Designing a minibinder against a putative acetyltransferase from Gammaproteobacteria

Target sequence: MIVDTATKKDLSSIVSLVKQVANCDVLPLLSIQGQTEFTTRVLSDIETTLDTTGFCTLKVVIDKEIVGYGALRNGNYLTHLFISKHCQGKGIGKALLTRLLETSTESEIDLRSSINAANFYEKYGFNRIGEETEFNGIRFVPMRLVRF

Starting binder: SNVGASAEQLEQFVRDLLKEEGVTDKENRRLFIELMLQVRAAMKEAGGLTRQQMFEVSREVGLAFVKKNKLPEKTKKQFRRLTWIPMIRFGLP

Backbone model:
Amino acid sequence: MIVDTATKKDLSSIVSLVKQVANCDVLPLLSIQGQTEFTTRVLSDIETTLDTTGFCTLKVVIDKEIVGYGALRNGNYLTHLFISKHCQGKGIGKALLTRLLETSTESEIDLRSSINAANFYEKYGFNRIGEETEFNGIRFVPMRLVRF
Amino acid sequence: SNVGASAEQLEQFVRDLLKEEGVTDKENRRLFIELMLQVRAAMKEAGGLTRQQMFEVSREVGLAFVKKNKLPEKTKKQFRRLTWIPMIRFGLP
């Protein structure tokens, strides 16, 4: 596997990946309002991570296919972490997360975890800093990593 | 995890990391190696730590090390970033 910087050239492939993962893991857990909000925002949010100063945005490539995508804003907020369903269980999530976090010099890093991913983040030092909550039909667990 | 890894194995990993990351200052290389060995020693002394407790121990050791050695803010930030790598890729216990 190759972990590399994602660029605007990767937009269509990354959008395809995120939609594929969302259809399996995100949309079924959301209300109709949440599904609409997610779908409406997905392209714009991905473009922002590829086009905006302050993002560290990475892709994982296997056999010329983008199978992972993640983004860290200003070194302190993990905005995206998506792994292709057919490549899960191969350590791609660990590789992507660790490479994103290795770029940060910040003592605190925040994220909003999907319900299904909270245990994964706990393995890498993130703690839950609030109870499961909902915003615009999207449920999440707020989490924080604290370093020295 | 790399349970039972020796201090020598960790030190070799850290030396290779510092070369990969382009850390050339001799004093900073020495200090970072010392920091990581102290982190390993603290984890080994405590024994039986959960993964969250291991990250907490690393943070506490790092804070004390920064204060004791009066590390400049630039060096503190560099070490904060670099400490993450052995914790995850080498797999401290």

All structures and effects on binding described here were computed rather than measured.

1. The first round mutated K to V at position 76, in helix 4 of the binder, and computed binding stayed about level. The lysine had only grazed target F148, whereas the valine rested against it. A small hydrophobic side chain is a reasonable neighbor for a phenyl ring, but the contact brought no clear gain. The starting design remained the template, the best design so far and the basis for the next round.

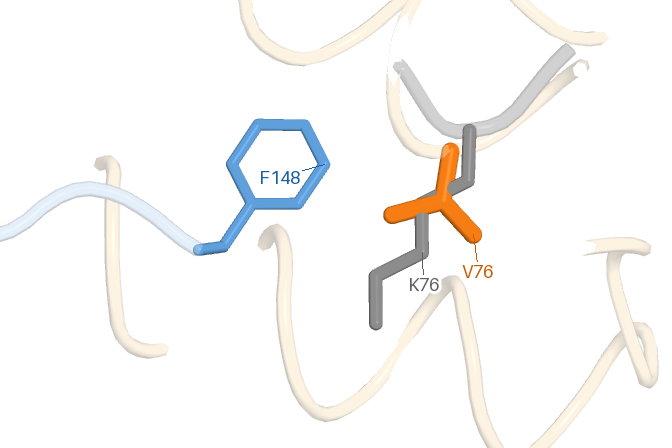
K to V at position 76 beside target F148, with the old side chain in gray, the new one in orange and target residues in blue. Dashes in these pictures mark polar contacts in a single prediction; a bond that most other predictions lack is treated as absent in the text.

2. With R to I at position 81, also in helix 4, predicted affinity fell. The arginine had hydrogen-bonded to the backbone of target E102 and lain along E102 through T105, where a target helix runs into a loop. Isoleucine kept most of that contact but lost T103 and the hydrogen bond, and binder W84 traded target E102 and L145 for T98 and a bond to the Y124 backbone. Exposed carbonyls at a helix end suit a long, positively charged donor, which probably explains the drop. The mutation was discarded.

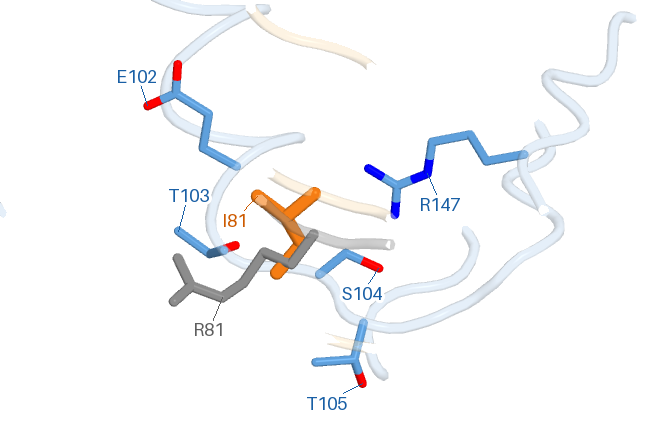
R to I at position 81, with target E102 through T105 and R147.

3. Changing Q to E at position 53, in helix 3, left predicted affinity essentially unchanged. Neither side chain made steady contact with the target. Next door, binder Q52 exchanged its hydrogen bond to target N127 for bonds to the backbone of E122 and F126, with no evident net benefit. The template stood.

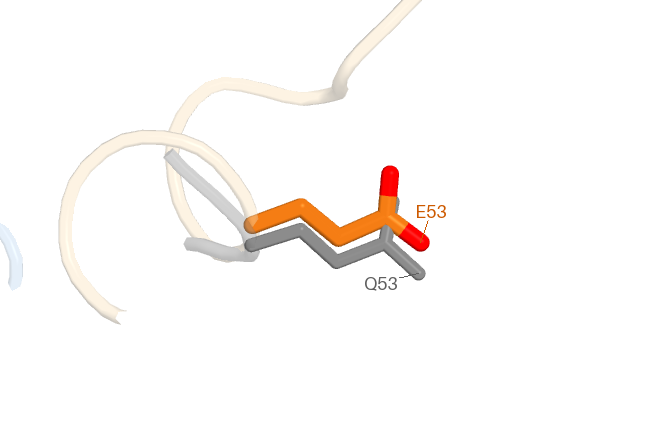
Q to E at position 53, with no target residue near enough to draw.

4. This round combined K to Y at position 77 with R to T at position 80, and the variant was predicted to bind far worse. It could not be placed reliably on the target, so its new contacts were unknown. In the template's helix 4, K77 touched target T105, while R80 hydrogen-bonded to the backbone of T105 and F148 and lay against E106, S107, R147 and F148. Threonine is too short to bridge those loop segments, making the loss of R80 the likelier cause, though the mutations were not separated. Neither was kept.

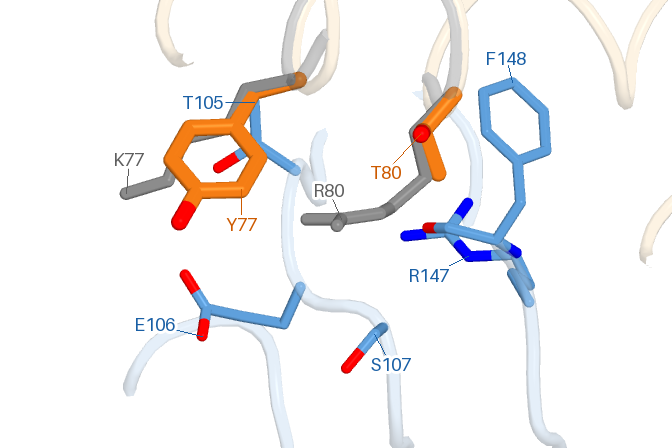
R to T at position 80 and K to Y at position 77, laid onto the template's pose, with target T105, E106, S107, R147 and F148.

5. Helix 3 received Q to S at position 52, G to S at position 62 and V to W at position 66. Computed binding went down sharply, and no dependable binding mode emerged. Binder Q52 had hydrogen-bonded to target N127, V66 had sat against target F148, and G62 had just brushed that residue. Serine may have been too short to reach N127, and the larger side chains at 62 and 66 may have crowded F148. The blame could not be divided, and all were dropped.

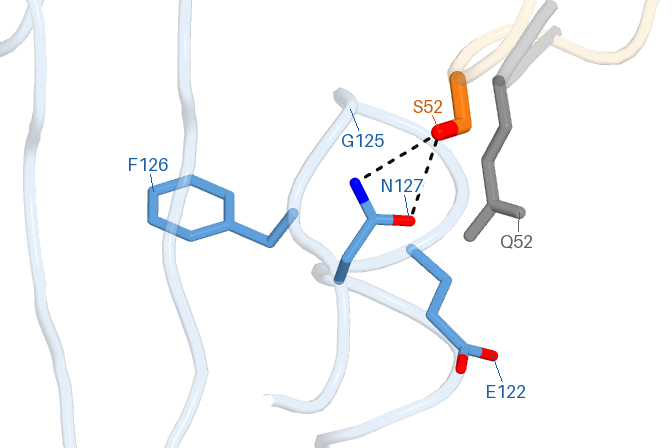
Q to S at position 52, with target E122, G125, F126 and N127.

6. A variant with L to K at position 63, K to V at position 76 and W to Y at position 84 outperformed the template in silico. In helix 3, K63 touched target F148 as the leucine had, and in helix 4, V76 again settled against it. W84 had contacted target L101, E102, Y124 and L145; the tyrosine lay against T98 and L101 and hydrogen-bonded to the Y124 backbone. A smaller ring with a hydroxyl plausibly suited this partly hydrophobic patch. V76 alone had been neutral, but no single mutation could be credited, and all three entered the template.

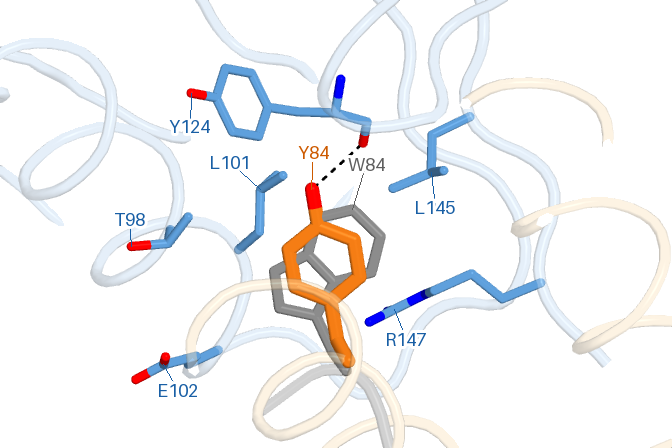
W to Y at position 84, with target T98, L101, E102, Y124, L145 and R147.

7. Mutating I to W at position 88, a turn further along helix 4, made predicted affinity rise. Isoleucine had touched target T98 and Y124. The indole also covered L101, E102 and L145 and hydrogen-bonded to the Y124 backbone, while binder Y84 gave up that bond and L101 and reached target R147 instead. Broader coverage of the patch may have produced the gain in this setting. W88 was carried forward.

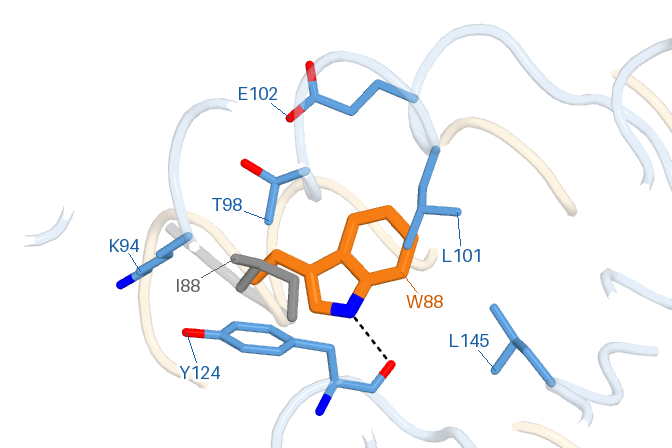
I to W at position 88, with target K94, T98, L101, E102, Y124 and L145.

8. Next came P to V at position 86 and G to F at position 91, which together gave a better predicted binder. Neither helix 4 position made steady target contact before or after. Binder Y84 recovered target L101 and the Y124 backbone bond, both of which W88 lost, and binder R81 slipped off target T103. These shifts did not explain the gain. Proline and glycine both tend to destabilize helices, so replacing them may have steadied this one. Both mutations joined the template.

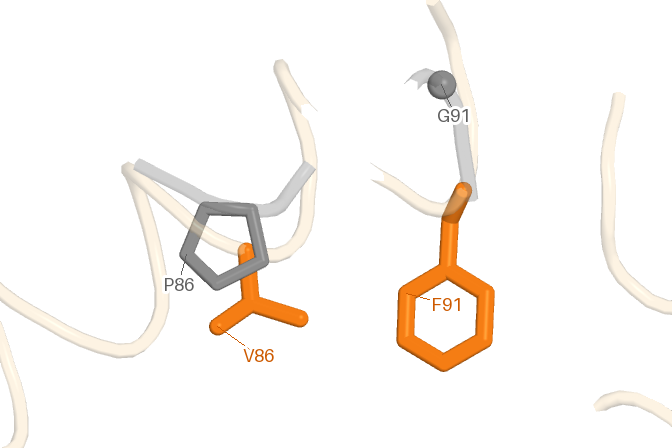
P to V at position 86 and G to F at position 91, with no target residue near enough to draw.

9. The reversion W to I at position 88 was predicted to bind better. By then the tryptophan was resting only on target T98 and Y124; isoleucine kept T98, and binder R81 regained target T103. The contrast with round 7 suggested that the best size here depended on the neighbors. With V86 and F91 present and Y84 holding the backbone bond, the indole may have become surplus bulk. The I88 variant became the template.

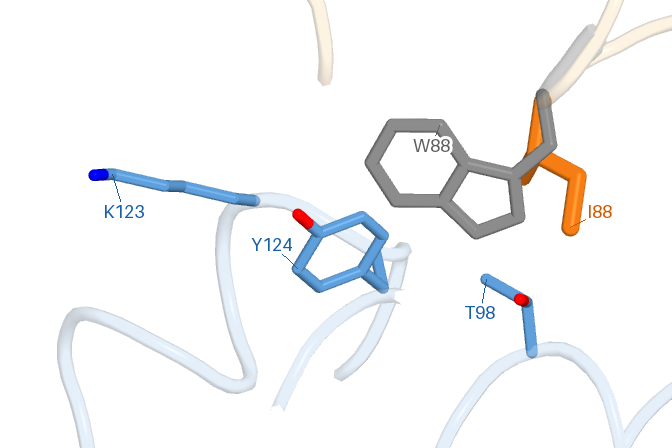
W to I at position 88, with target T98, K123 and Y124.

10. Another reversion, K to L at position 63, made little difference to computed binding. The lysine was by now only skimming target F148, and leucine restored a fuller contact. That indifference, together with round 1, pointed indirectly to Y84 as the useful part of round 6, although the backgrounds differed. K63 stayed.

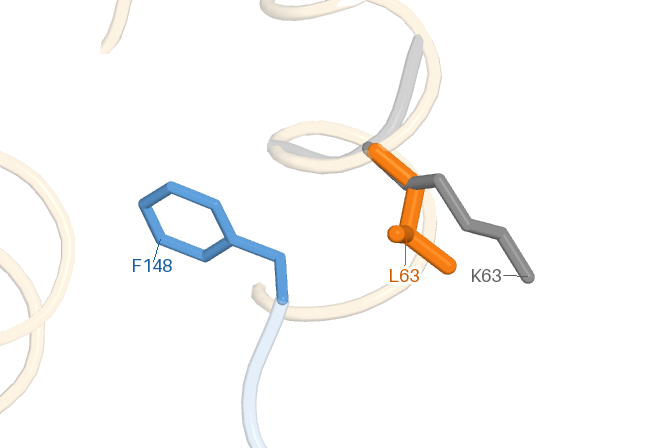
K to L at position 63, beside target F148.

11. Replacing R with L at position 81 underperformed in silico. Leucine touched only target E102, losing the backbone hydrogen bond and the contacts with T103, S104 and T105. Binder K77 also lost the salt bridge it made to target E106 in the template. As with isoleucine in round 2, a hydrocarbon side chain seemed a poor substitute for arginine at this polar helix end, and R81 was retained.

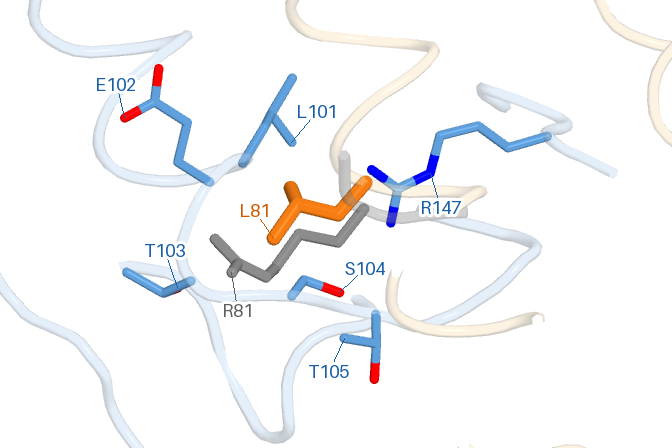
R to L at position 81, with target L101 through T105 and R147.

12. With R to H at position 59, in helix 3, predicted affinity held steady. The arginine had run along target V146, R147 and F148, hydrogen-bonding to the V146 backbone. Histidine let go of V146 but kept the other contacts and bonded to the F148 backbone instead. One backbone bond apparently substituted for another, and the template was unchanged.

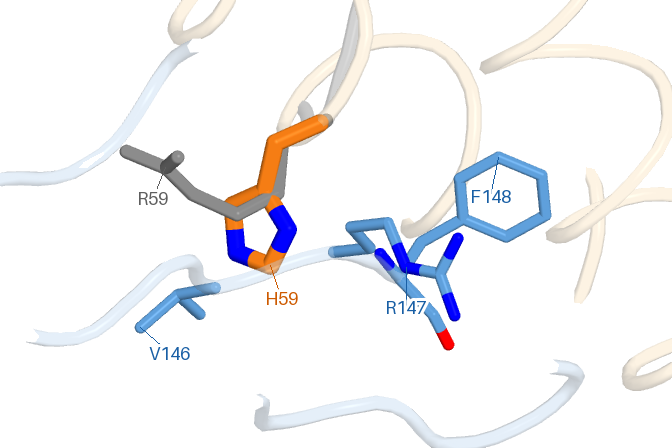
R to H at position 59, with target V146, R147 and F148.

13. Pairing L to M at position 35 with Y to F at position 84 gave an equally good predicted binder, or nearly so. From helix 2, methionine reached target F148, which leucine had scarcely met. F84 kept target L101 and L145 and added E102, but lost R147 and the Y124 backbone bond. Binder Q52 and I88 picked up target G125 and E102, respectively. Either the tyrosine hydroxyl mattered little or the new contacts made up for it. Neither mutation was adopted.

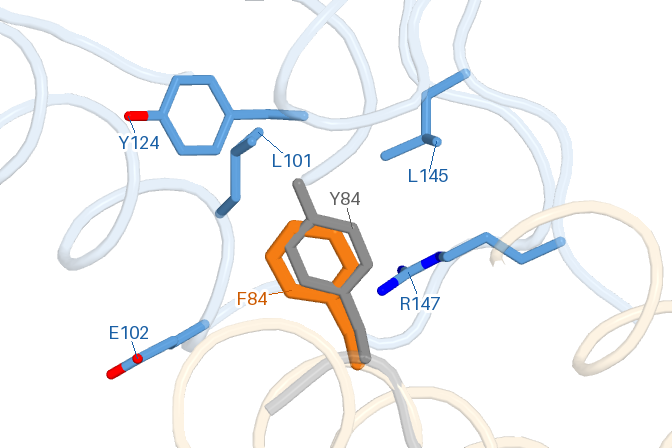
Y to F at position 84, with target L101, E102, Y124, L145 and R147.

14. The mutations were Q to L at position 52, F to L at position 79 and Y to R at position 84, and predicted affinity fell steeply. No trustworthy arrangement of the complex was obtained. Leucine could not reproduce the hydrogen bonds from binder Q52 to target N127 and the E122 and F126 backbone. Binder F79 had offered a ring to target F148, and arginine at 84 would have brought positive charge near target L101, L145 and R147. Any of these could have been responsible, and the template stood.

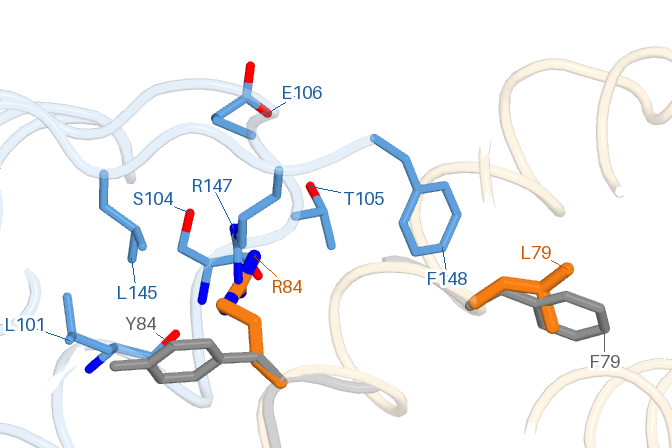
Y to R at position 84 and F to L at position 79, laid onto the template's pose, with target L101, S104, T105, E106, L145, R147 and F148.

15. A design carrying S to M at position 58, R to M at position 59 and G to Y at position 62 was a much poorer predicted binder. Its position on the target was too uncertain to read contacts from. In helix 3, S58 and G62 had lain at the very edge of target F148, so bulkier residues may have obstructed it. Methionine at 59 also lacked a side-chain donor for the target V146 backbone. The set was discarded without a single cause being identified.

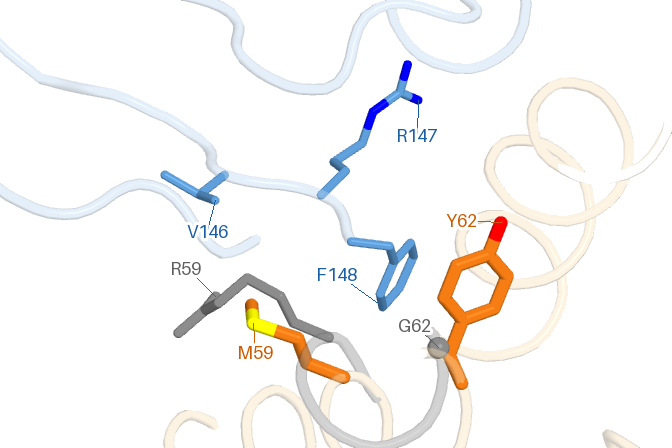
R to M at position 59 and G to Y at position 62, with target V146, R147 and F148.

16. On its own, G to D at position 62 sent computed binding far down. Aspartate pressed against target F148 where glycine had left room, and binder K77 lost its salt bridge to target E106. A carboxylate is a poor partner for a phenyl ring, but the serine and tyrosine variants had also fared badly, albeit alongside other mutations. Lack of space was the simplest inference that fitted them all. G62 was kept.

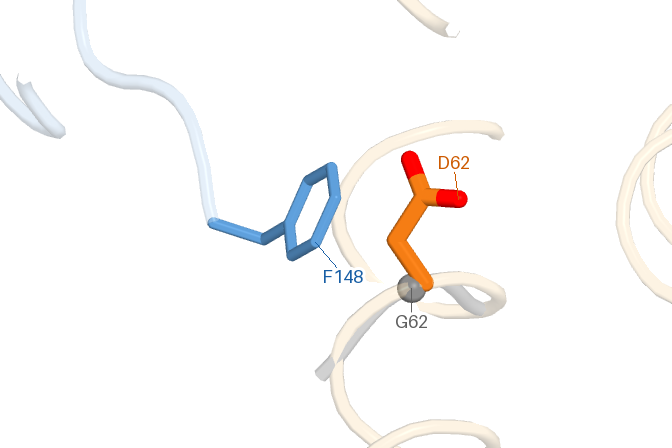
G to D at position 62, beside target F148.

17. Changing F to Y at position 55 and R to W at position 59 left computed binding about where it was. Y55 kept the phenylalanine's contacts with target Y124 and G125 and added K123, including a backbone hydrogen bond. W59 still bonded to the target V146 backbone and lay against R147 and F148. Binder I88 gained target E102, but binder Q52 lost its bonds to the target E122 and F126 backbone, so gains and losses may have cancelled. Neither mutation was carried forward.

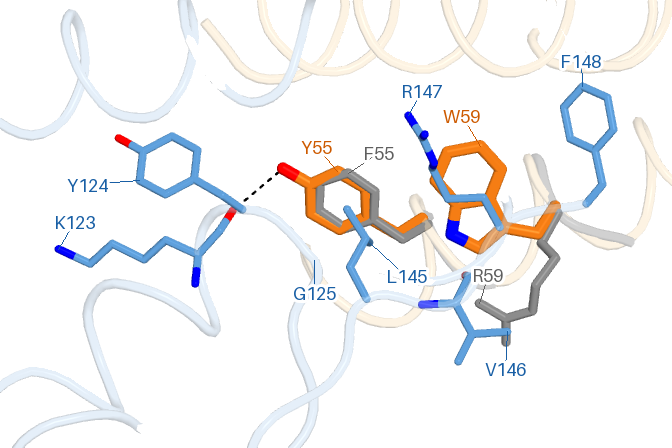
R to W at position 59 and F to Y at position 55, with target K123, Y124, G125 and L145 through F148.

The best design was the template from round 9, which carried K63, V76, Y84, V86 and F91 in place of the starting residues. It was predicted to bind far better than the starting design, and its interface was modelled with confidence.

Final binder: SNVGASAEQLEQFVRDLLKEEGVTDKENRRLFIELMLQVRAAMKEAGGLTRQQMFEVSREVGKAFVKKNKLPEKTVKQFRRLTYIVMIRFFLP

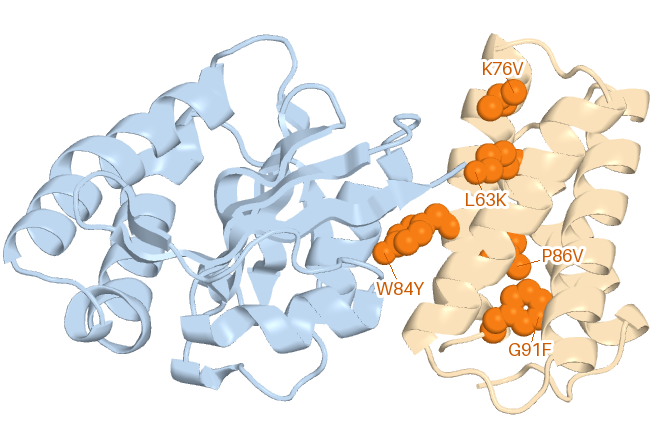
The final complex, with the target in pale blue, the binder in pale orange and side chains that differ from the start as orange spheres.

Against this target, the predictions favored a binder whose helices 3 and 4 enclosed target F148 with V66, V76, F79 and T83, while glycine at 62 left it room. Around that site they favored long hydrogen-bond donors reaching the target backbone: binder R80 to T105 and F148, R81 to E102, R51 to K123, and Q52 to E122 and F126 as well as to N127. Of these, only R81 was tested alone. Binder F55 covered target Y124 and G125, and binder K77 and R89 formed salt bridges with target E106 and E102.

Position 84 did well with an aromatic ring against target L101 and L145. Position 59 tolerated arginine, histidine or, alongside Y55, tryptophan, all able to donate a hydrogen bond to the target backbone. Isoleucine at 88 was preferred once the helix 4 proline and glycine had been replaced, a paired change that helped without touching the target. Extra contact with F148 from positions 35, 63 or 76 brought no clear gain. The predictions argued most directly against aliphatic residues at 81 and aspartate at 62, and, from combined mutations only, against other side chains at 62, shortening R80 or replacing Q52.